Engineer: The target is a TOBE domain-containing protein from Nocardia: MLVTLLTDMPTGKSGMVRSHGGEWPAVWVGTSPGVGGVQYDVEIEVDDEHSKIEVCGSNSPREGIYLKDEGLKVCGTVNTVYEDGIIALDLKPGNLLLEIQSQSSEMHVGQVVCVSPSVISIFPTGI

The starting nanobody, numbered sequentially along its chain, is: QVQLVESGGGLVQPGGSLRLSCAASGFTLGIARMTWVRQAPGKGPEWIAVIKFRRSKPRTDSTKGRFTISRDNAKNTLYLQMTSLKPEDTALYYCAKVKRFSDTIYYRGPGTQVTVSS

In silico complex, binder last:
């Protein structure tokens, strides 16, 4: 997915980034420092070890990455449910895998679900 | 040029142990999403375990608790520690760099053969 860095971001450091749906904090994990004002194509990981999957209610945002008063919220449409309970989400735009095992048997392709990670890491795609 | 080269396979008796190595060049393995996959004749590929930036996860139940994925970032090398080997573990084992958002392989090595036989 495409993100714009709002500040210079050294490798391993947090900073604010912008995507289509808004601004949110991320950790930059690149071999070179990220440059503020520059747009990057990135892959995303979340700290899903302790996260719960929640079905989005009618008043919740649909797909996207959001910074709410309660913290980060990542919502996506279930695109794939793997046999071992890994779930692929489509954030429209962007994609990520959730590795939360306890609720995977209850997930269906086409559902909109949310998680509340404490950290989002972004990895610039190298060619 | 991305390159992955596996080693450490061979013939081993049931109950034995092996440690597979995957030497990487052309990218930083320590921040990549990496996996070990095994391919037995006449069977589909089986993803054994995945390691990502912050943690690792077993992928298949048949090897859970017996096989452990790890890496040494200083050596840019991925490992698969195999214990309590069974004849059913006989396969070609290869490492792969994979996408962070799907079970799609970017690059894989040629593999190393593991044969578990009396």
């Amino acid at each position: 997915m495409l993100v714009t860095l709002l500040t210079d971001m050294p490798t391993g450091k947090s900073g604010m980034v912008r995507s289509h749906g808004g601004e949110w904090p991320a950790v930059w994990v690149g071999t070179s420092p990220g440059v503020g004002g520059v747009q990057y194509d990135v892959e995303i990981e979340v700290d899903d070890e302790h996260s719960k999957i929640e079905v989005c209610g009618s008043n919740s945002p649909r797909e996207g990455i959001y910074l709410k008063d309660e913290g980060l919220k990542v919502c996506g449409t279930v695109n794939t449910v793997y046999e071992d309970g890994i779930i692929a989400l489509d954030l429209k735009p962007g994609n990520l895998l959730l590795e939360i095992q306890s609720q995977s048997s209850e997930m269906h392709v086409g559902q909109v679900v949310c998680v509340s990670p404490s950290v989002i890491s972004i990895f610039p795609t190298g060619i | 040029q991305v390159q992955l080269v596996e080693s450490g396979g061979g013939l081993v008796q049931p109950g034995g142990s092996l440690r597979l190595s995957c030497a990487a060049s052309g990218f930083t393995l320590g921040i990549a999403r990496m996996t070990w996959v095994r391919q037995a004749p006449g069977k589909g590929p089986e993803w054994i375990a995945v390691i990502k930036f912050r943690r690792s996860k077993p992928r298949t139940d048949s090897t859970k608790g017996r096989f452990t994925i790890s890496r040494d970032n200083a050596k840019n090398t991925l490992y698969l520690q195999m214990t309590s080997l069974k004849p059913e573990d006989t396969a070609l084992y290869y490492c792969a760099k994979v996408k962070r958002f799907s079970d799609t392989i970017y690059y894989r090595g040629p593999g190393t053969q593991v044969t578990v036989s009396s």

Analyst: All structures and binding outcomes here are computed, not measured.

Engineer: The first round is R54P/R59S. Binder Arg54 hydrogen-bonds to target Ser121, while binder Arg59 lies against target Ile86 and forms a salt bridge with Asp84. Does this make a weaker binder?

Analyst: Yes, much weaker in the prediction, with no reliable bound structure. Proline cannot donate that hydrogen bond and serine has no charge, so either change could be responsible.

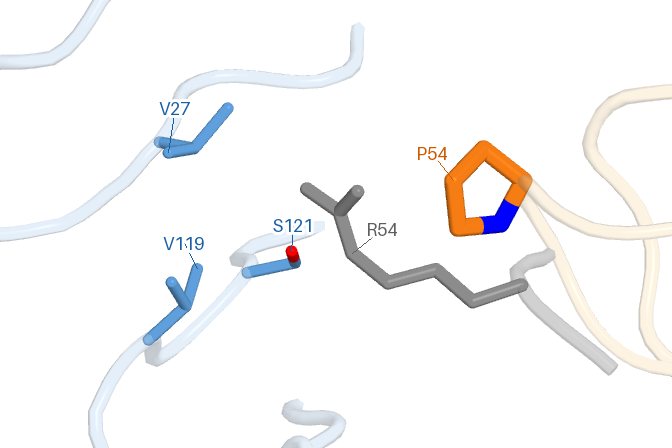
R54P is overlaid on the earlier pose near target Val27, Val119 and Ser121, with the old side chain gray, the new one orange and target residues blue. In every panel, a dashed line is a polar contact in that particular model; some don't hold up in repeat predictions, and the text doesn't count them.

Engineer: Next is I31P/R54K/R100T. Binder Ile31 touches target Val29, and Arg54 bonds to target Ser121. Binder Arg100 pairs with target Glu43 and Glu45 and rests on Phe123. Would this be worth keeping?

Analyst: No, predicted binding declines, and the pose is uncertain. Threonine cannot preserve those salt bridges, but the other changes may share the blame.

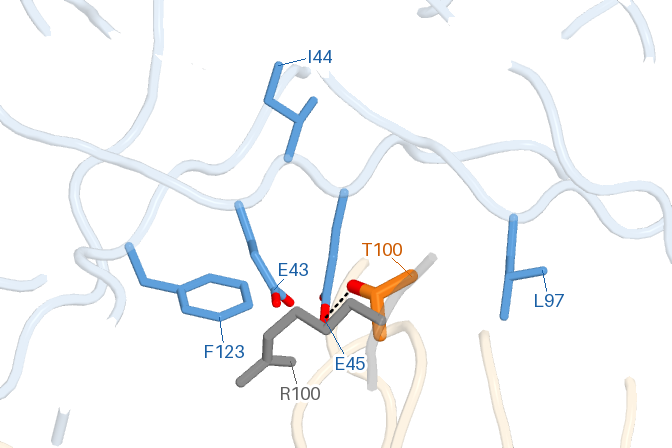
R100T is shown with target Glu43, Glu45 and Phe123.

Engineer: What is expected of R59K/F101L? Binder Arg59 meets target Asp84 and Ile86, and binder Phe101 touches target Glu43, Asn95 and Leu96.

Analyst: Probably diminished binding, with no dependable pose. Positive charge and hydrophobicity are conserved, which suggests that shape matters at one position or both.

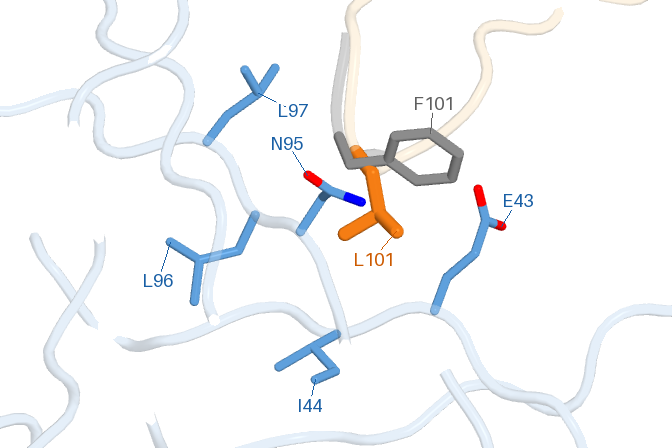
F101L is overlaid on the earlier pose near target Glu43, Asn95 and Leu96.

Engineer: Binder Lys57 lies against target Ile86 and Glu99. How does K57Y look?

Analyst: Poor; modelled binding deteriorates sharply. No convincing pose emerges, so the contacts cannot explain why tyrosine fares badly in this sequence.

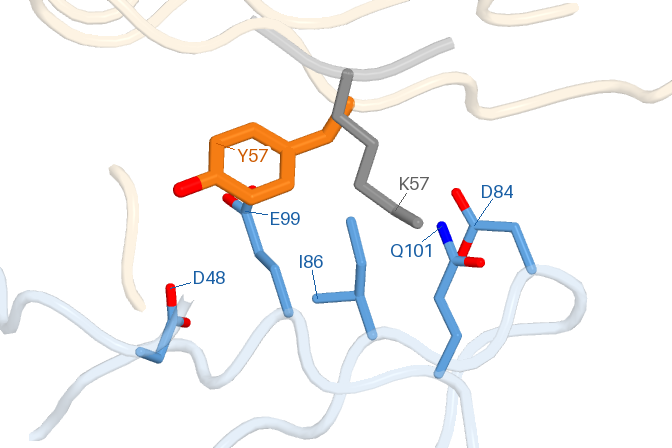
K57Y is overlaid on the earlier pose near target Ile86, Glu99 and Gln101.

Engineer: F101D removes the ring touching target Glu43, Asn95 and Leu96. Keep, cut, or indifferent?

Analyst: Indifferent; predicted binding is flat, and the start remains the running best. Aspartate still touches target Asn95 but puts a negative charge near Glu43. That this is tolerated suggests the ring contributes little.

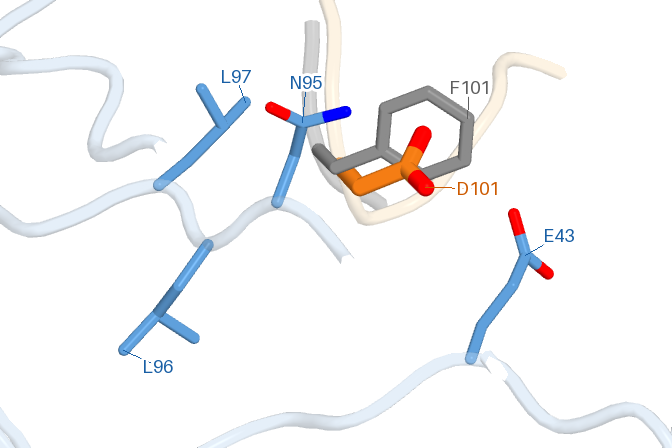
F101D is shown with target Glu43, Asn95 and Leu96.

Engineer: Binder Ile31 and Phe53 both touch target Val29, Phe53 also meets target Phe123, and Arg59 pairs with target Asp84. Does I31F/F53T/R59G weaken binding?

Analyst: Yes, the computed loss is large, and the binder has no settled placement. Giving up aromatic packing and a salt bridge together is a plausible cause, though no change is isolated.

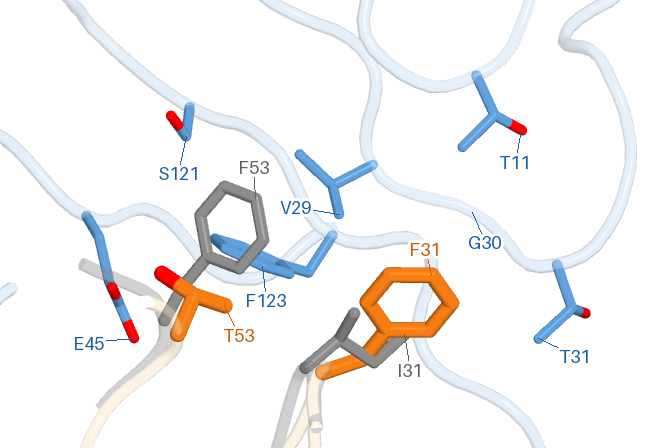
I31F/F53T is overlaid on the earlier pose near target Val29, Gly30 and Phe123.

Engineer: Would R59L alone be worth adopting, replacing the arginine on target Asp84 and Ile86?

Analyst: No, binding is predicted to decline, without a trustworthy pose. Leucine might suit target Ile86, but it offers Asp84 no charged partner.

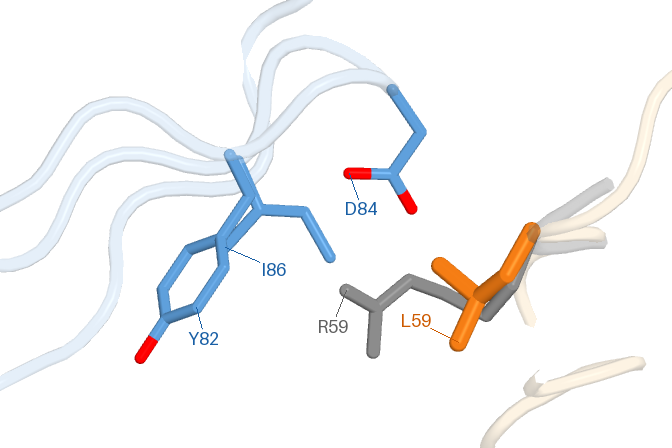
R59L is overlaid on the earlier pose near target Tyr82, Asp84 and Ile86.

Engineer: And the expected outcome of R59V, at that same contact with target Asp84 and Ile86?

Analyst: Probably diminished binding, again with an uncertain pose. Hydrophobicity alone seems insufficient. Every variant replacing binder Arg59 has lost ground, even the one with lysine, so arginine's reach and geometry may matter alongside its charge.

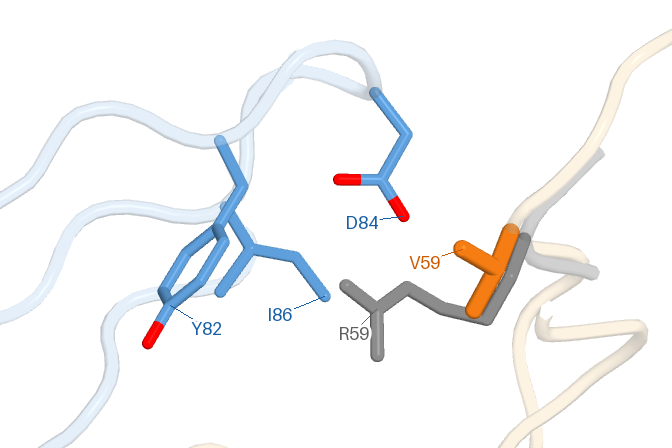
R59V is overlaid on the earlier pose near target Tyr82, Asp84 and Ile86.

Engineer: In the binder's CDR3 loop, Arg100 bridges target Glu43 and Glu45, and Phe101 touches target Glu43, Asn95 and Leu96. How does R100H/F101S look?

Analyst: Promising: predicted binding improves, making this the running best. Histidine keeps the backbone hydrogen bond to target Glu43 and the packing against Phe123, and hydrogen-bonds to Glu45. Serine bonds to target Glu43 through both backbone and side chain, and binder Lys99 now touches that glutamate too. These compact polar contacts may outweigh the lost salt bridges, but the credit belongs to the pair.

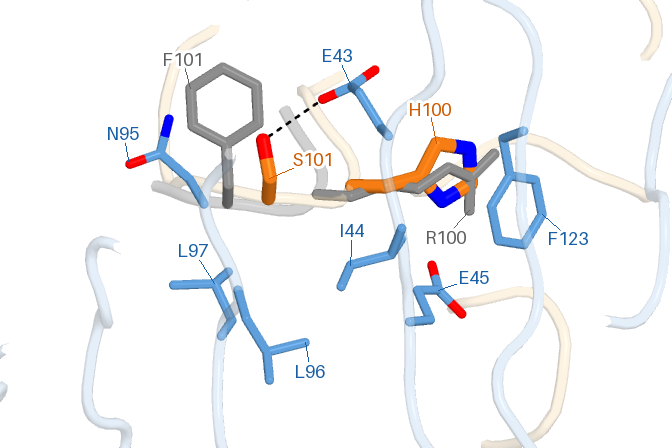
R100H/F101S is shown with target Glu43, Glu45, Asn95 and Phe123.

Engineer: Binder Ser102 only grazes target Leu97. Give me a call on S102A: keep, cut, or indifferent?

Analyst: Indifferent; computed binding is about level, so serine stays. Alanine also just brushes target Leu97, while binder Lys57 slips off target Ile86. The hydroxyl appears to do little here.

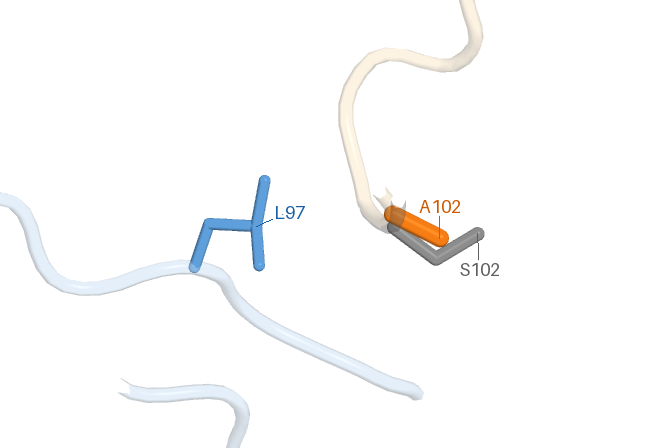
S102A is shown with target Leu97.

Engineer: Binder His100 sits against target Glu43, Glu45 and Phe123. Does H100N make a weaker binder?

Analyst: Yes, far weaker by prediction, with no reliable pose. Asparagine can form hydrogen bonds too, so polarity alone seems inadequate. The fit of histidine's ring may be what counts.

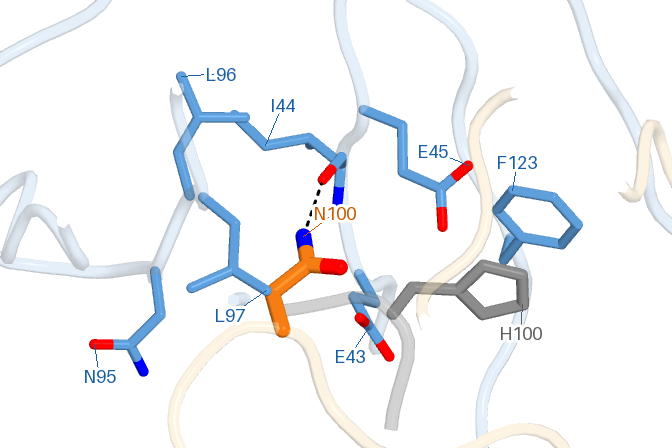
H100N is shown with target Glu43, Glu45 and Phe123.

Engineer: Binder Pro58 has no steady target contact, Lys99 touches target Glu43, and Ser102 skims target Leu97. Would P58I/K99N/S102T be worth keeping?

Analyst: Yes, predicted binding improves greatly, and this becomes the running best. Binder Ile58 still makes no steady contact, Asn99 hydrogen-bonds to target Glu43, and Thr102 rests on target Asn95.

Nearby, binder Ser101 trades its bonds to target Glu43 for bonds to the target backbone at Ile44 and Asn95. Binder Arg33 gains a salt bridge to target Glu45, while Arg54 loses its bond to target Ser121. CDR3 may be seating better, though the individual contributions cannot be separated.

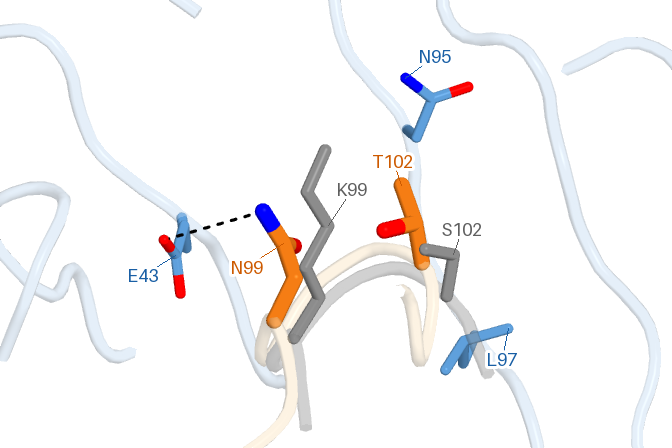
K99N/S102T is shown with target Glu43, Asn95 and Leu97.

Engineer: Binder Lys57 now scarcely reaches target Glu99, binder Asn99 bonds to target Glu43, and His100 bonds to target Glu43 and Glu45. What is expected of K57R/N99K/H100R?

Analyst: Probably greatly diminished binding. Binder Arg57 bonds to the backbone of target Glu99, and Arg100 bridges target Glu43 and Glu45. But binder Lys99 loses asparagine's hydrogen bond, and binder Arg33 and Lys52 lose salt bridges to target Glu45 and Glu99, respectively. The added positive charges may disrupt existing pairings.

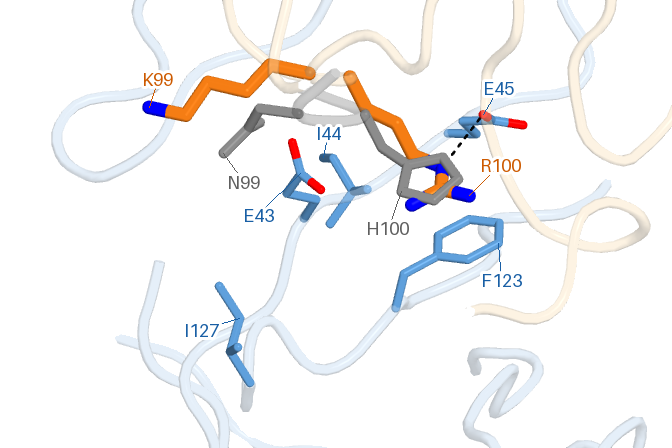
N99K/H100R is shown with target Glu43, Glu45 and Phe123.

Engineer: How does H100R look alone, replacing the ring against target Glu43, Glu45 and Phe123?

Analyst: Poor; modelled binding deteriorates steeply. Arginine forms salt bridges with both glutamates, yet binder Arg33 loses its bridge to target Glu45, Ile31 leaves target Gly30, and Ser101 leaves target Glu43. The longer side chain probably unsettles its neighbours, so even an acidic patch need not favor another arginine.

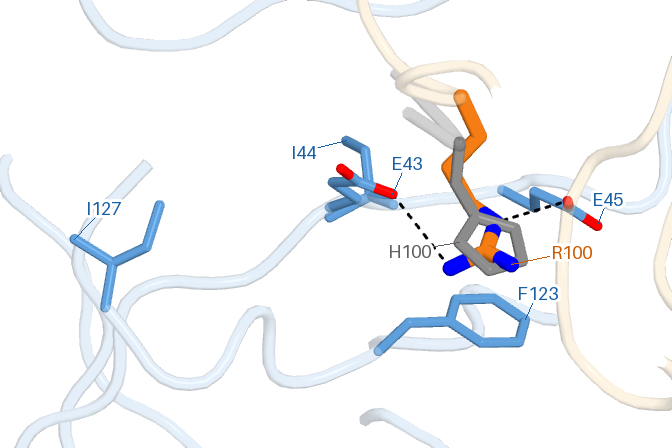
H100R is shown with target Glu43, Glu45 and Phe123.

Engineer: Give me a call on K57Y in the running best, where the lysine only brushes target Glu99: keep, cut, or indifferent?

Analyst: Keep; predicted binding improves, giving a new running best. Tyrosine lies across target Ile86, Glu99 and Gln101 and hydrogen-bonds to Glu99. Binder Lys52 and Arg55 gain bonds to the target backbone at Val46 and Glu99, respectively. The same change is very damaging in the starting design, so the intervening changes presumably let the ring fit.

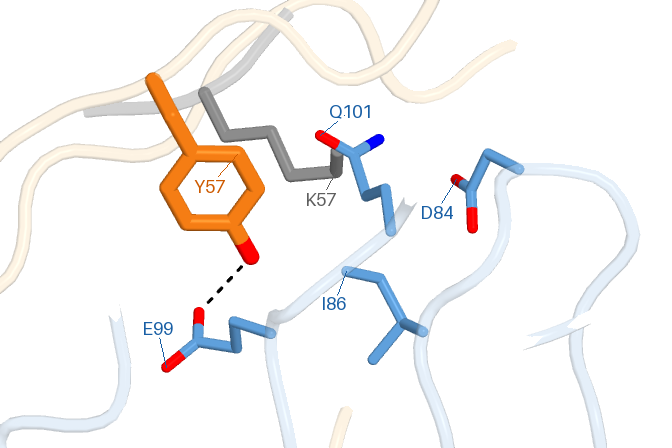
K57Y is shown with target Ile86, Glu99 and Gln101.

Engineer: Binder Asp103 rests against target Leu97. Does D103I weaken binding?

Analyst: Yes, the predicted drop is large. Isoleucine touches target Tyr82 as well as Leu97, but the binder's CDR2 loop suffers. Its Arg55 loses a salt bridge to target Asp48, and its Lys52 and Tyr57 lose packing on target Glu99 and Ile86, respectively. The extra hydrophobic contact may shift the binder at that loop's expense.

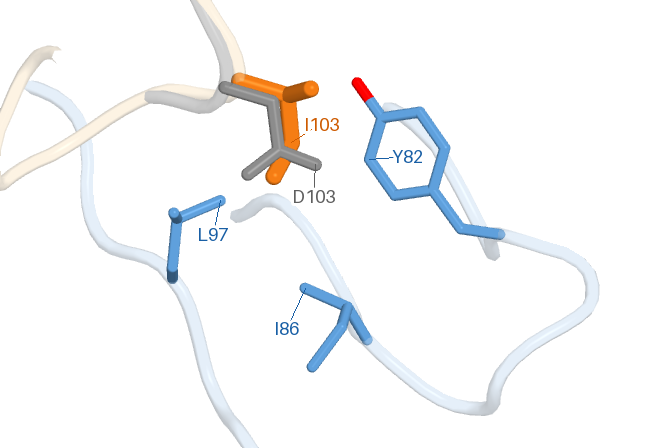
D103I is shown with target Tyr82, Ile86 and Leu97.

Engineer: Which design is best overall?

Analyst: The one carrying K57Y/P58I/K99N/R100H/F101S/S102T, predicted to bind far better than the start: QVQLVESGGGLVQPGGSLRLSCAASGFTLGIARMTWVRQAPGKGPEWIAVIKFRRSYIRTDSTKGRFTISRDNAKNTLYLQMTSLKPEDTALYYCAKVNHSTDTIYYRGPGTQVTVSS

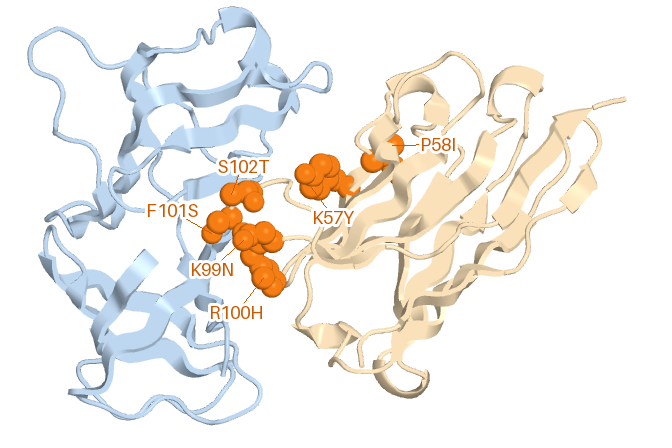
The final complex has the target in pale blue and the binder in pale orange, with side chains that differ from the start as orange spheres.

Engineer: What does this target want from a binder?

Analyst: In CDR2, the predictions favor positive side chains: Lys52 and Arg55 at target Asp48, and Arg59 at target Asp84. Target Glu99 pairs with binder Lys52 and Arg33. Hydrophobic Ile31 and Phe53 on the binder cover the target's Val29 and Phe123 patch. Of these binder positions, only 59 is tested alone.

In CDR3, they favor compact polar residues: Asn99 and Tyr106's hydroxyl bond to target Glu43, His100 fits against target Glu45 and Phe123, and Ser101 and Thr102 meet target Asn95. Binder Tyr57 adds packing and a hydrogen bond, but helps only in the remodelled design.

They disfavor replacing binder Arg59, swapping His100 for asparagine or arginine, and putting isoleucine at 103. A new salt bridge or hydrophobic contact has to be weighed against the contacts it costs elsewhere.